Designing a minibinder for a Pseudonocardia carrier protein

A loop lysine flanked by two methionines marks the site on this target, a biotin/lipoyl-binding carrier protein from Pseudonocardia.

Target sequence: MTTTVSALTPEPAGSTTTTDGEPTAATGPEEDLIRAEIPGTVLEVTVTVGDRVTAGGVVALLESMKMEIPVIAESAGTVTKVAVAEGWTVRMGDVVAASLPDGTPTEENTAHDPA

Starting binder, 90 residues: SNNSIPMKMFKDDGSIKTVEFDAENYEIARKMFRFYAELKENEEAKIKELEREFKEYKKEVKGVKDPDVREFFEFMLENLKEFLEEKKRQ

Modelled complex:
């Protein structure tokens, strides 16, 4: 059993260089943040960490203005974080989930693999 | 690949209608979602600009060809009008 606990997160390395010029939740390299596009209430969270999603896949359902509106992943990948729960209130732009898109290189090869 | 996005209306009579949105109509919906977020967050000083934008969305919705999508947008417009009128009373 070689379960390495990466429990001690260093200060986030990529948090200073966001593409939108806004501070983001701390994520690993190249993770996609999946955000609410409307203010509302979380009716259902439809994924868990480790689930695969497709482009256009639903990660949560929101209620707003008497409508049910899906929160959509833009890219195929694997869910790495779920940031909301049923019954929570969200605003536009709040992070709902994060995913690691397909084809994202892993950066874990330097510290333990020089030999 | 999902070419359509389902959204639901929860009508006051307890009925639920699901409407399928293609990519073009979904982009219209996303603009109206942003407008709603602006309505909720903005101060009274922008009310006249918001009224002008609302009227432009009303005109755009009349041009939507899919009648179910048009009904969905009309439902959104009714709700947005209610929020706009509440803002004007403040």
């Amino acid at each position: 059993m070689t379960t390495t606990v990466s429990a001690l997160t260093p200060e986030p390395a990529g948090s200073t260089t966001t593409t939108d010029g806004e501070p983001t939740a701390a994520t690993g390299p190249e993770e996609d943040l999946i955000r609410a596009e409307i203010p509302g209430t979380v009716l259902e969270v439809t994924v868990t960490v480790g689930d695969r999603v497709t482009a256009g896949g639903v990660v949560a359902l929101l209620e707003s203005m008497k409508m049910e509106i899906p929160v959509i992943a833009e890219s195929a990948g694997t869910v790495t974080k779920v940031a909301v729960a049923e019954g929570w209130t969200v605003r536009m732009g709040d992070v709902v989930a994060a995913s690691l898109p397909d084809g994202t290189p892993t950066e874990e090869n330097t510290a333990h693999d020089p030999a | 690949s999902n070419n359509s996005i389902p959204m639901k209306m929860f009508k006051d009579d307890g009925s639920i209608k699901t409407v399928e949105f293609d990519a073009e109509n979904y982009e219209i919906a996303r603009k109206m979602f942003r407008f709603y977020a602006e309505l909720k967050e903005n101060e009274e000083a922008k009310i006249k600009e918001l009224e002008r934008e609302f009227k432009e969305y009303k005109k755009e919705v009349k041009g939507v060809k899919d009648p179910d999508v048009r009904e969905f947008f009309e439902f959104m417009l009714e709700n947005l009008k209610e929020f706009l009128e509440e803002k004007k009373r403040q």

All structures and binding outcomes here are computed predictions, and none comes from an experiment. Each design adds mutations to the parent sequence, meaning the best binder so far, and replaces it only if superior.

1. What do F10→H, F72→V and F83→Y do? The design is inferior by the score. On the binder's first strand, H10 keeps the backbone hydrogen bond to target K66 but loses packing against L43, K66 and M67, suggesting that histidine covers this patch poorly. In the third helix, V72 still meets target M67, while position 83 makes no lasting contact.

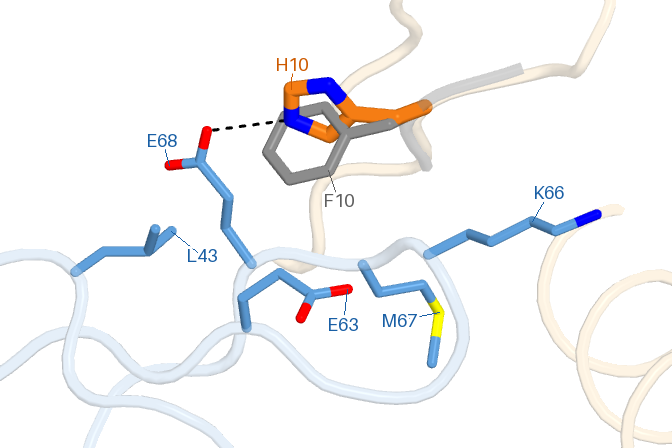
F10→H near target K66, M67 and E68, with the old side chain gray, the new one orange and target residues blue. Throughout, dashed lines are the polar contacts of just the one model drawn; the text follows the consensus of the predictions, so the two can differ.

2. How do A37→Q and F75→K fare? The calculation strongly disfavors them. In the parent sequence, first-helix A37 rests against target P39 and M92, and third-helix F75 against target K66 and M67. Polar replacements may suit these carbon-rich surfaces badly, but the model cannot place this binder reliably.

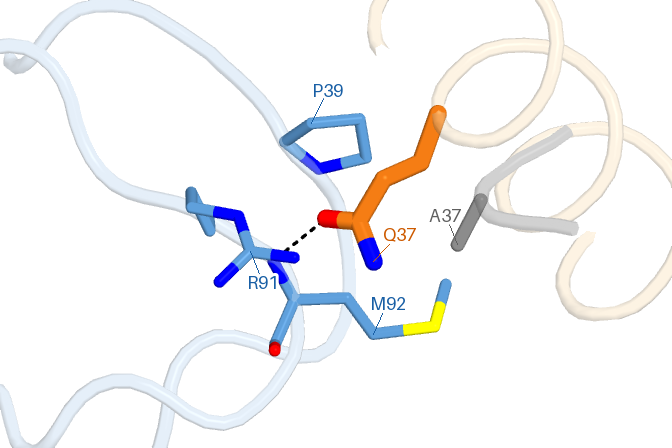
A37→Q beside target P39, R91 and M92.

3. What about K8→R, M76→I and L80→Y? This design is far less likely to bind, by the model. R8 retains the salt bridge to target E68, and third-helix I76 and Y80 still touch target M67 and M65, respectively. Binder I5 loses target P70, which hardly explains so large a drop.

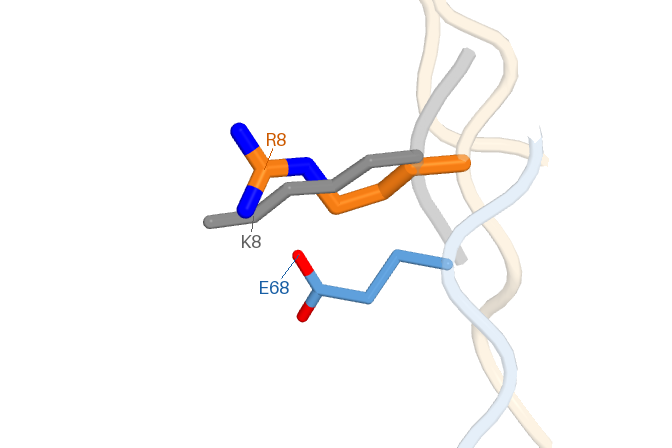
K8→R with target E68.

4. What follows from S4→Y and M7→F? The pair is predicted to be helpful and enters the parent sequence. On the first strand, F7 reaches target P70 as well as I69, plausibly because a ring covers more of this hydrophobic surface. Loop residue Y4 has no stable partner, though it may contribute. Binder Y26 gains target I72, while a K40 contact and an N79 hydrogen bond from the binder lapse.

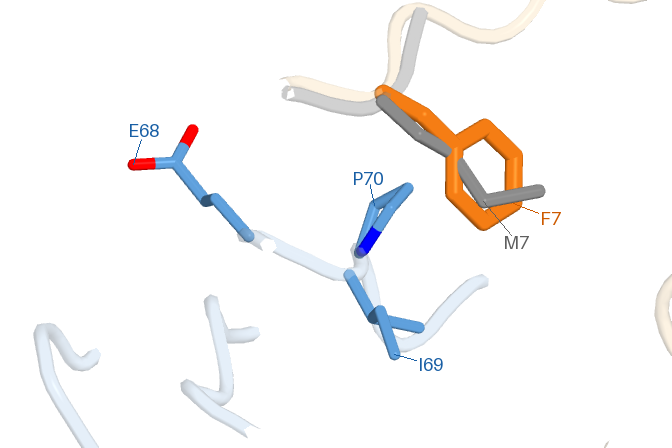
M7→F beside target E68, I69 and P70.

5. How does the binder respond to F33→M and E41→K? It becomes far inferior by the score. In the first helix, M33 keeps target I38 and I69 but loses E37. K41 gives up the glutamate's contacts with target P39 and R91 and its hydrogen bond to the M92 backbone, perhaps because R91 repels the new positive charge.

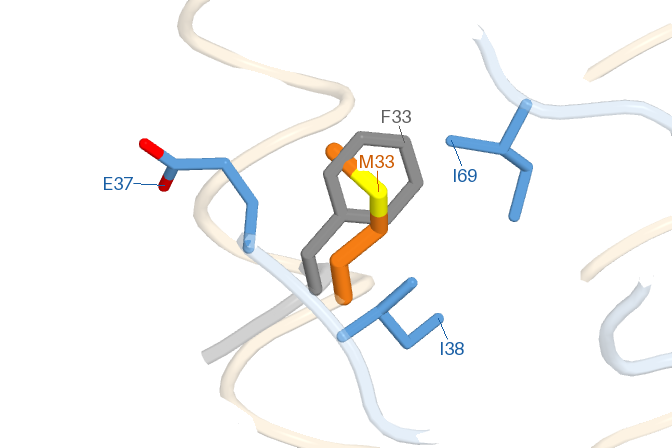
F33→M among target E37, I38 and I69.

6. What happens with F7→Y, Y26→F and N79→G? Together they are predicted to be very harmful. Y7 preserves the packing on target I69 and P70. First-helix F26, lacking a hydroxyl, loses the hydrogen bond to target E37 and also leaves I72, while third-helix G79 only grazes target M65. Either position could account for the decline.

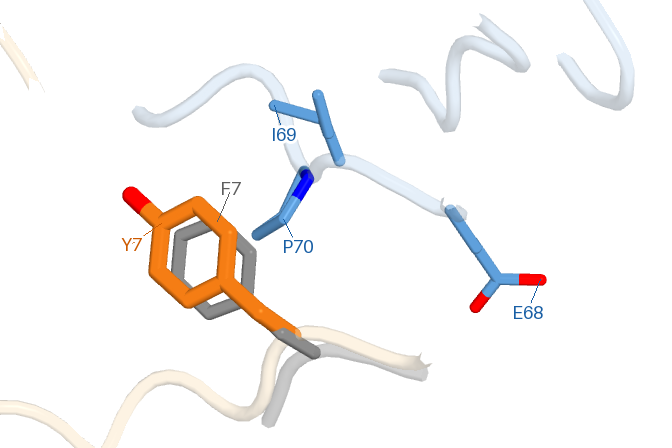
F7→Y near target E68, I69 and P70.

7. Where do K8→H, Y26→M and N79→V lead? By the model, binding becomes much less likely. H8 loses the salt bridge to target E68, M26 loses the hydrogen bond to target E37, and binder F10 no longer pairs with the target K66 backbone. New contacts to K66 from binder V79 and E82 apparently cannot compensate.

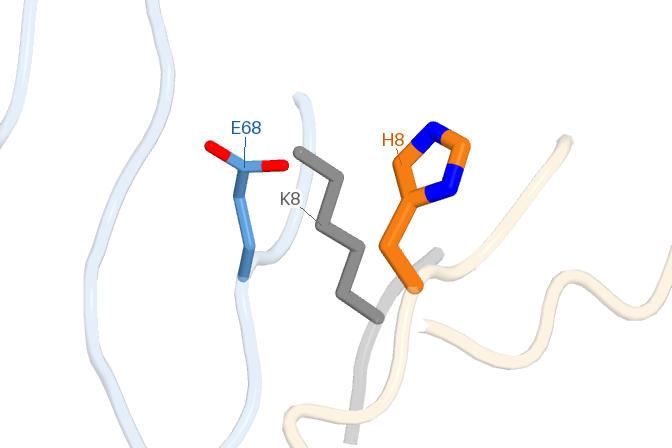
K8→H with target E68.

8. What comes of F21→L, E43→P and L80→M? The design is superior by the score and becomes the parent sequence. M80 lies against target M65, as leucine did, while second-strand L21 and loop residue P43 make no steady contact. Binder F10, F33 and K40 pick up target L43, M65 and P39, respectively. The binder may settle more snugly, but no single mutation can take the credit.

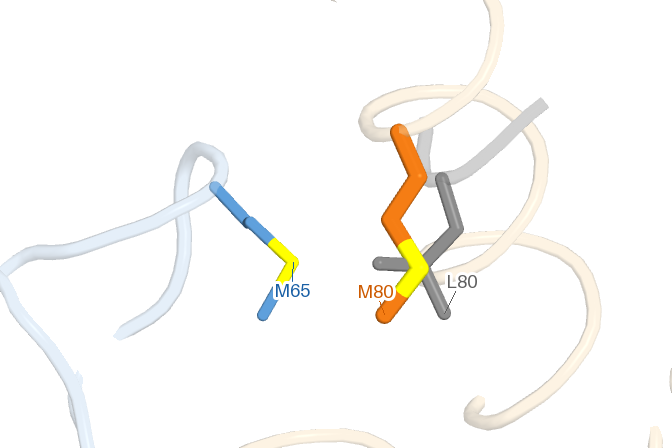
L80→M beside target M65.

9. How do P6→A, F7→I and F33→L compare with the parent sequence? They are heavily disfavored by the calculation. First-strand A6, like proline, only brushes target P70. I7 trades target I69 and P70 for M67, and L33 leaves target E37 and I38 while gaining M67. Binder Y36 and A37 also lose packing, so the two rings may help seat the first helix.

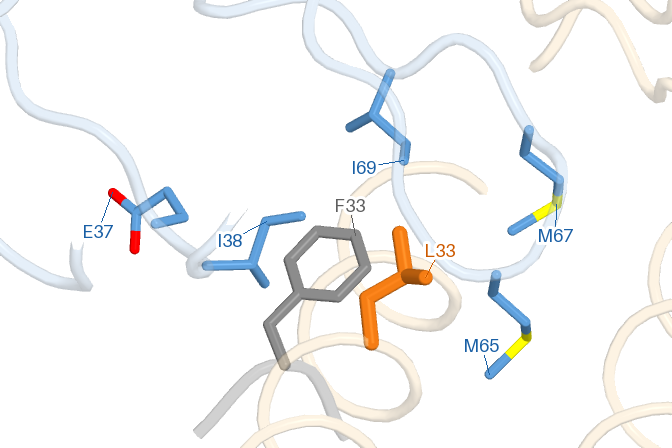
F33→L among target E37, I38, M65, M67 and I69.

10. What is the effect of N2→I, F10→W and A37→L? The combination is predicted to be harmful. Loop residue I2 gains target G56 and I72, and W10 and L37 keep their predecessors' partners. However, binder Y36 and K40 both lose target P39, possibly because the bulkier L37 holds their helix away.

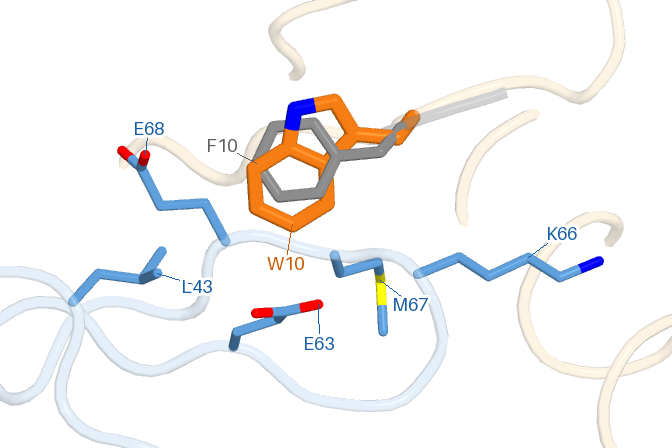
F10→W near target L43, E63, K66, M67 and E68.

11. Do P6→A, K58→E and E60→I make a difference? They are favored by the calculation and join the parent sequence. A6 still only skims target P70, and second-helix positions 58 and 60 have no steady target partner, so the benefit is probably indirect. Binder E41 regains target P39, R91 and the M92 backbone, although some contacts with target L43 and K66 disappear.

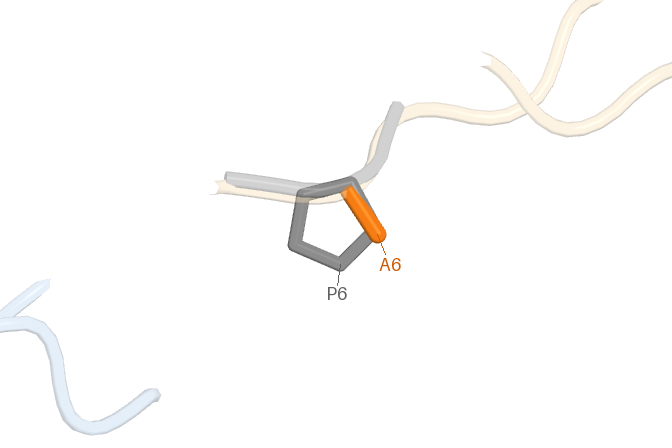
P6→A, with no target residue near enough to draw.

12. What results from K8→F, Y26→L and N79→E? By the score, the design is much inferior. F8 keeps the backbone pairing with target E68 but cannot form a salt bridge, and L26 loses target I72. E79 gains a salt bridge to target K66 but, lacking an amide donor, gives up the hydrogen bond to the M65 backbone.

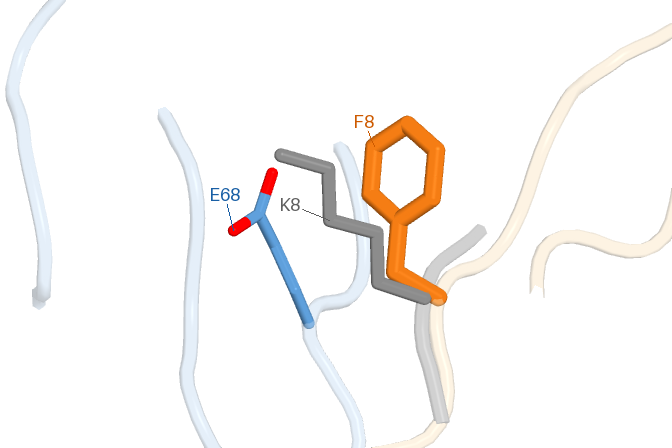
K8→F with target E68.

13. How about F7→M, M76→L and M80→K? The model makes this design far less likely to bind. M7 loses target I69, and binder E41 loses its contacts, while L76 keeps target M65 and M67. K80 scarcely reaches target M65, whose nonpolar side chain is probably a poor partner for a charge.

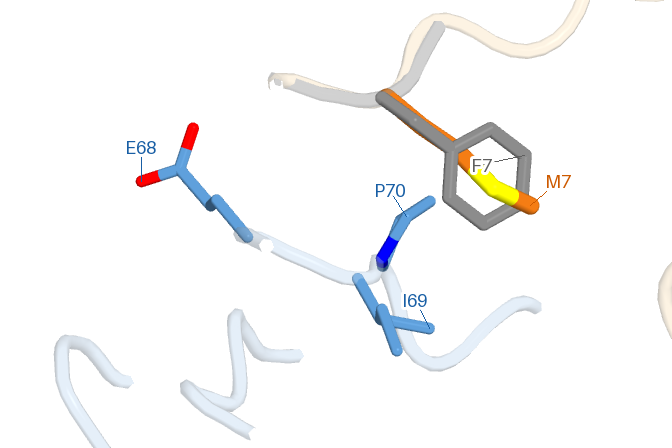
F7→M beside target E68, I69 and P70.

14. What do R34→Y and F72→W bring? The calculation disfavors them sharply. First-helix Y34 still meets target M92, and W72 still meets target M67, so the contacts leave the result unexplained.

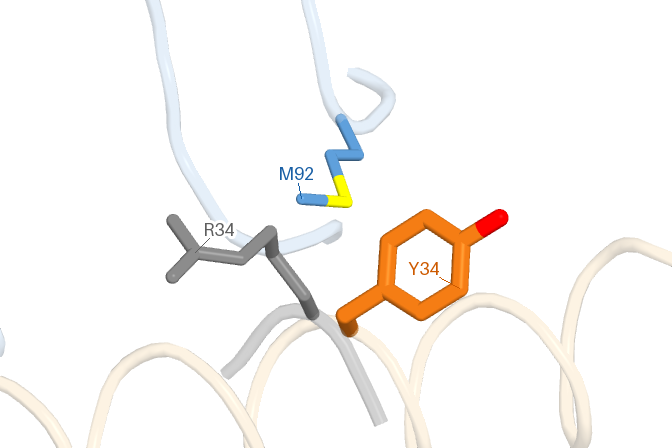
R34→Y next to target M92.

15. How do F10→R, R30→H and N79→Q turn out? They are predicted to be highly harmful. R10 keeps its backbone hydrogen bond but loses packing along target K66, M67 and E68. First-helix H30 offers a hydrogen bond to target E37 in place of salt bridges to E37 and E74. The longer Q79 misses the hydrogen bond to the target M65 backbone.

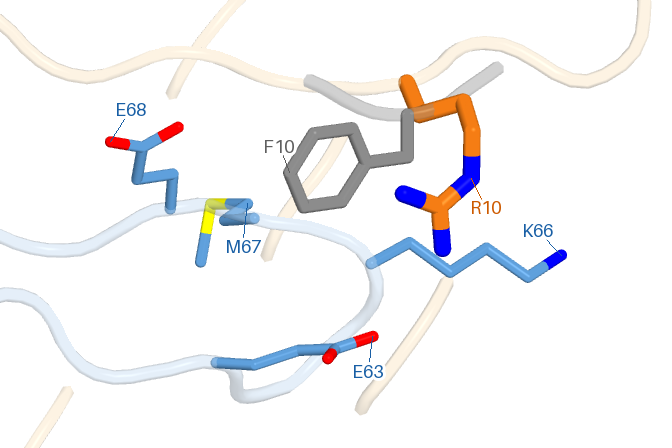
F10→R near target E63, K66, M67 and E68.

16. What if R30→D is combined with F75→L? The result is far inferior by the score. D30 loses both salt bridges and puts a negative charge beside target E37, probably causing repulsion. L75 maintains contact with target K66 and M67.

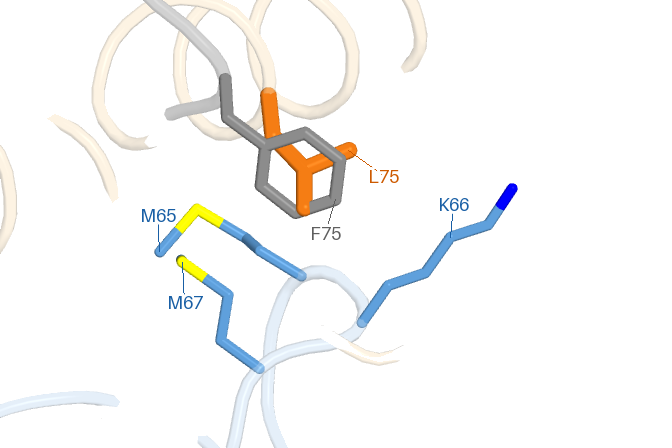
F75→L beside target M65, K66 and M67.

17. And R30→K with F75→L? This pair is also strongly disfavored by the calculation. Although positive, K30 touches target E37 without forming either salt bridge, hinting that arginine's reach and forked tip matter. L75 loses target K66 here, and because both designs carry it, it may share the blame.

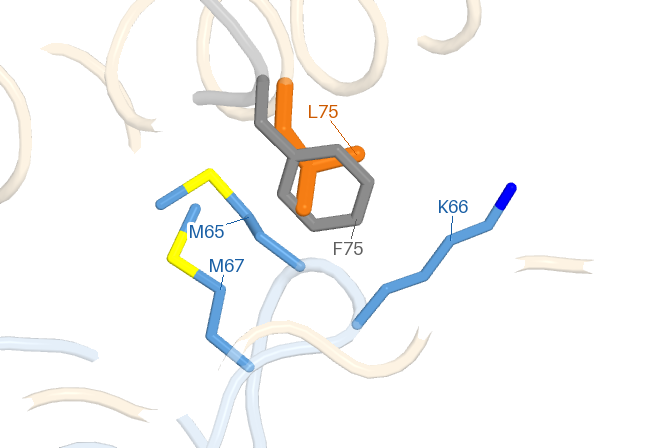
F75→L with target M65, K66 and M67.

18. What changes with K8→Y and R34→F? Binding is much less likely, by the model. Y8 keeps the backbone pairing with target E68 but loses the salt bridge, while F34 stays on target M92. Added contacts from binder M9 to target M67 and from binder Y26 to target E37 seem insufficient to compensate.

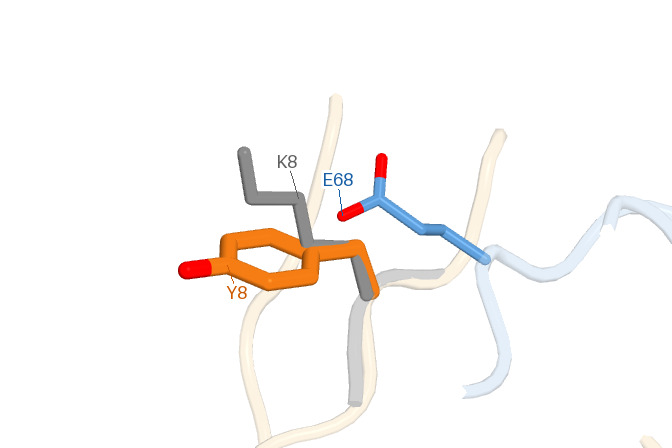
K8→Y with target E68.

The best overall is design 11, far superior to the start by the score and with a confidently predicted interface. It carries S4→Y, P6→A, M7→F, F21→L, E43→P, K58→E, E60→I and L80→M.

Final sequence: SNNYIAFKMFKDDGSIKTVELDAENYEIARKMFRFYAELKENPEAKIKELEREFKEYEKIVKGVKDPDVREFFEFMLENMKEFLEEKKRQ

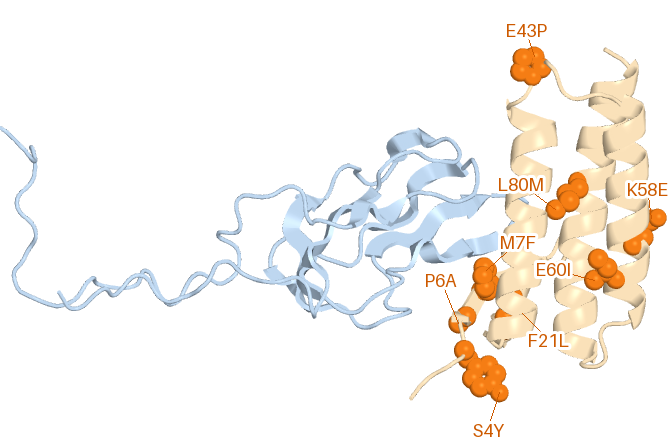
The final complex, with the target pale blue, the binder pale orange and side chains that differ from the start as orange spheres.

What does this target want from a binder? The predictions favor a strand whose positions 8 and 10 pair with the backbone of target E68 and K66. On that strand they favor phenylalanine at 7 over target I69 and P70, lysine at 8 beside E68, and phenylalanine at 10 across K66 to E68. Around target M65 and M67, they favor the binder's nonpolar F72, F75, M76 and M80, with N79 donating a hydrogen bond to the target backbone.

In the first helix, the favored arrangement has aromatic Y26 and F33 on target isoleucines, a small A37 against target P39 and M92, R30 bridging target E37 and E74, and E41 near target R91. The predictions disfavor designs that remove these rings, reverse these charges or put charges on the methionine patch, and extra bulk or extra contacts do not assure a gain. Since every design changes several residues, each preference at a single position remains an inference.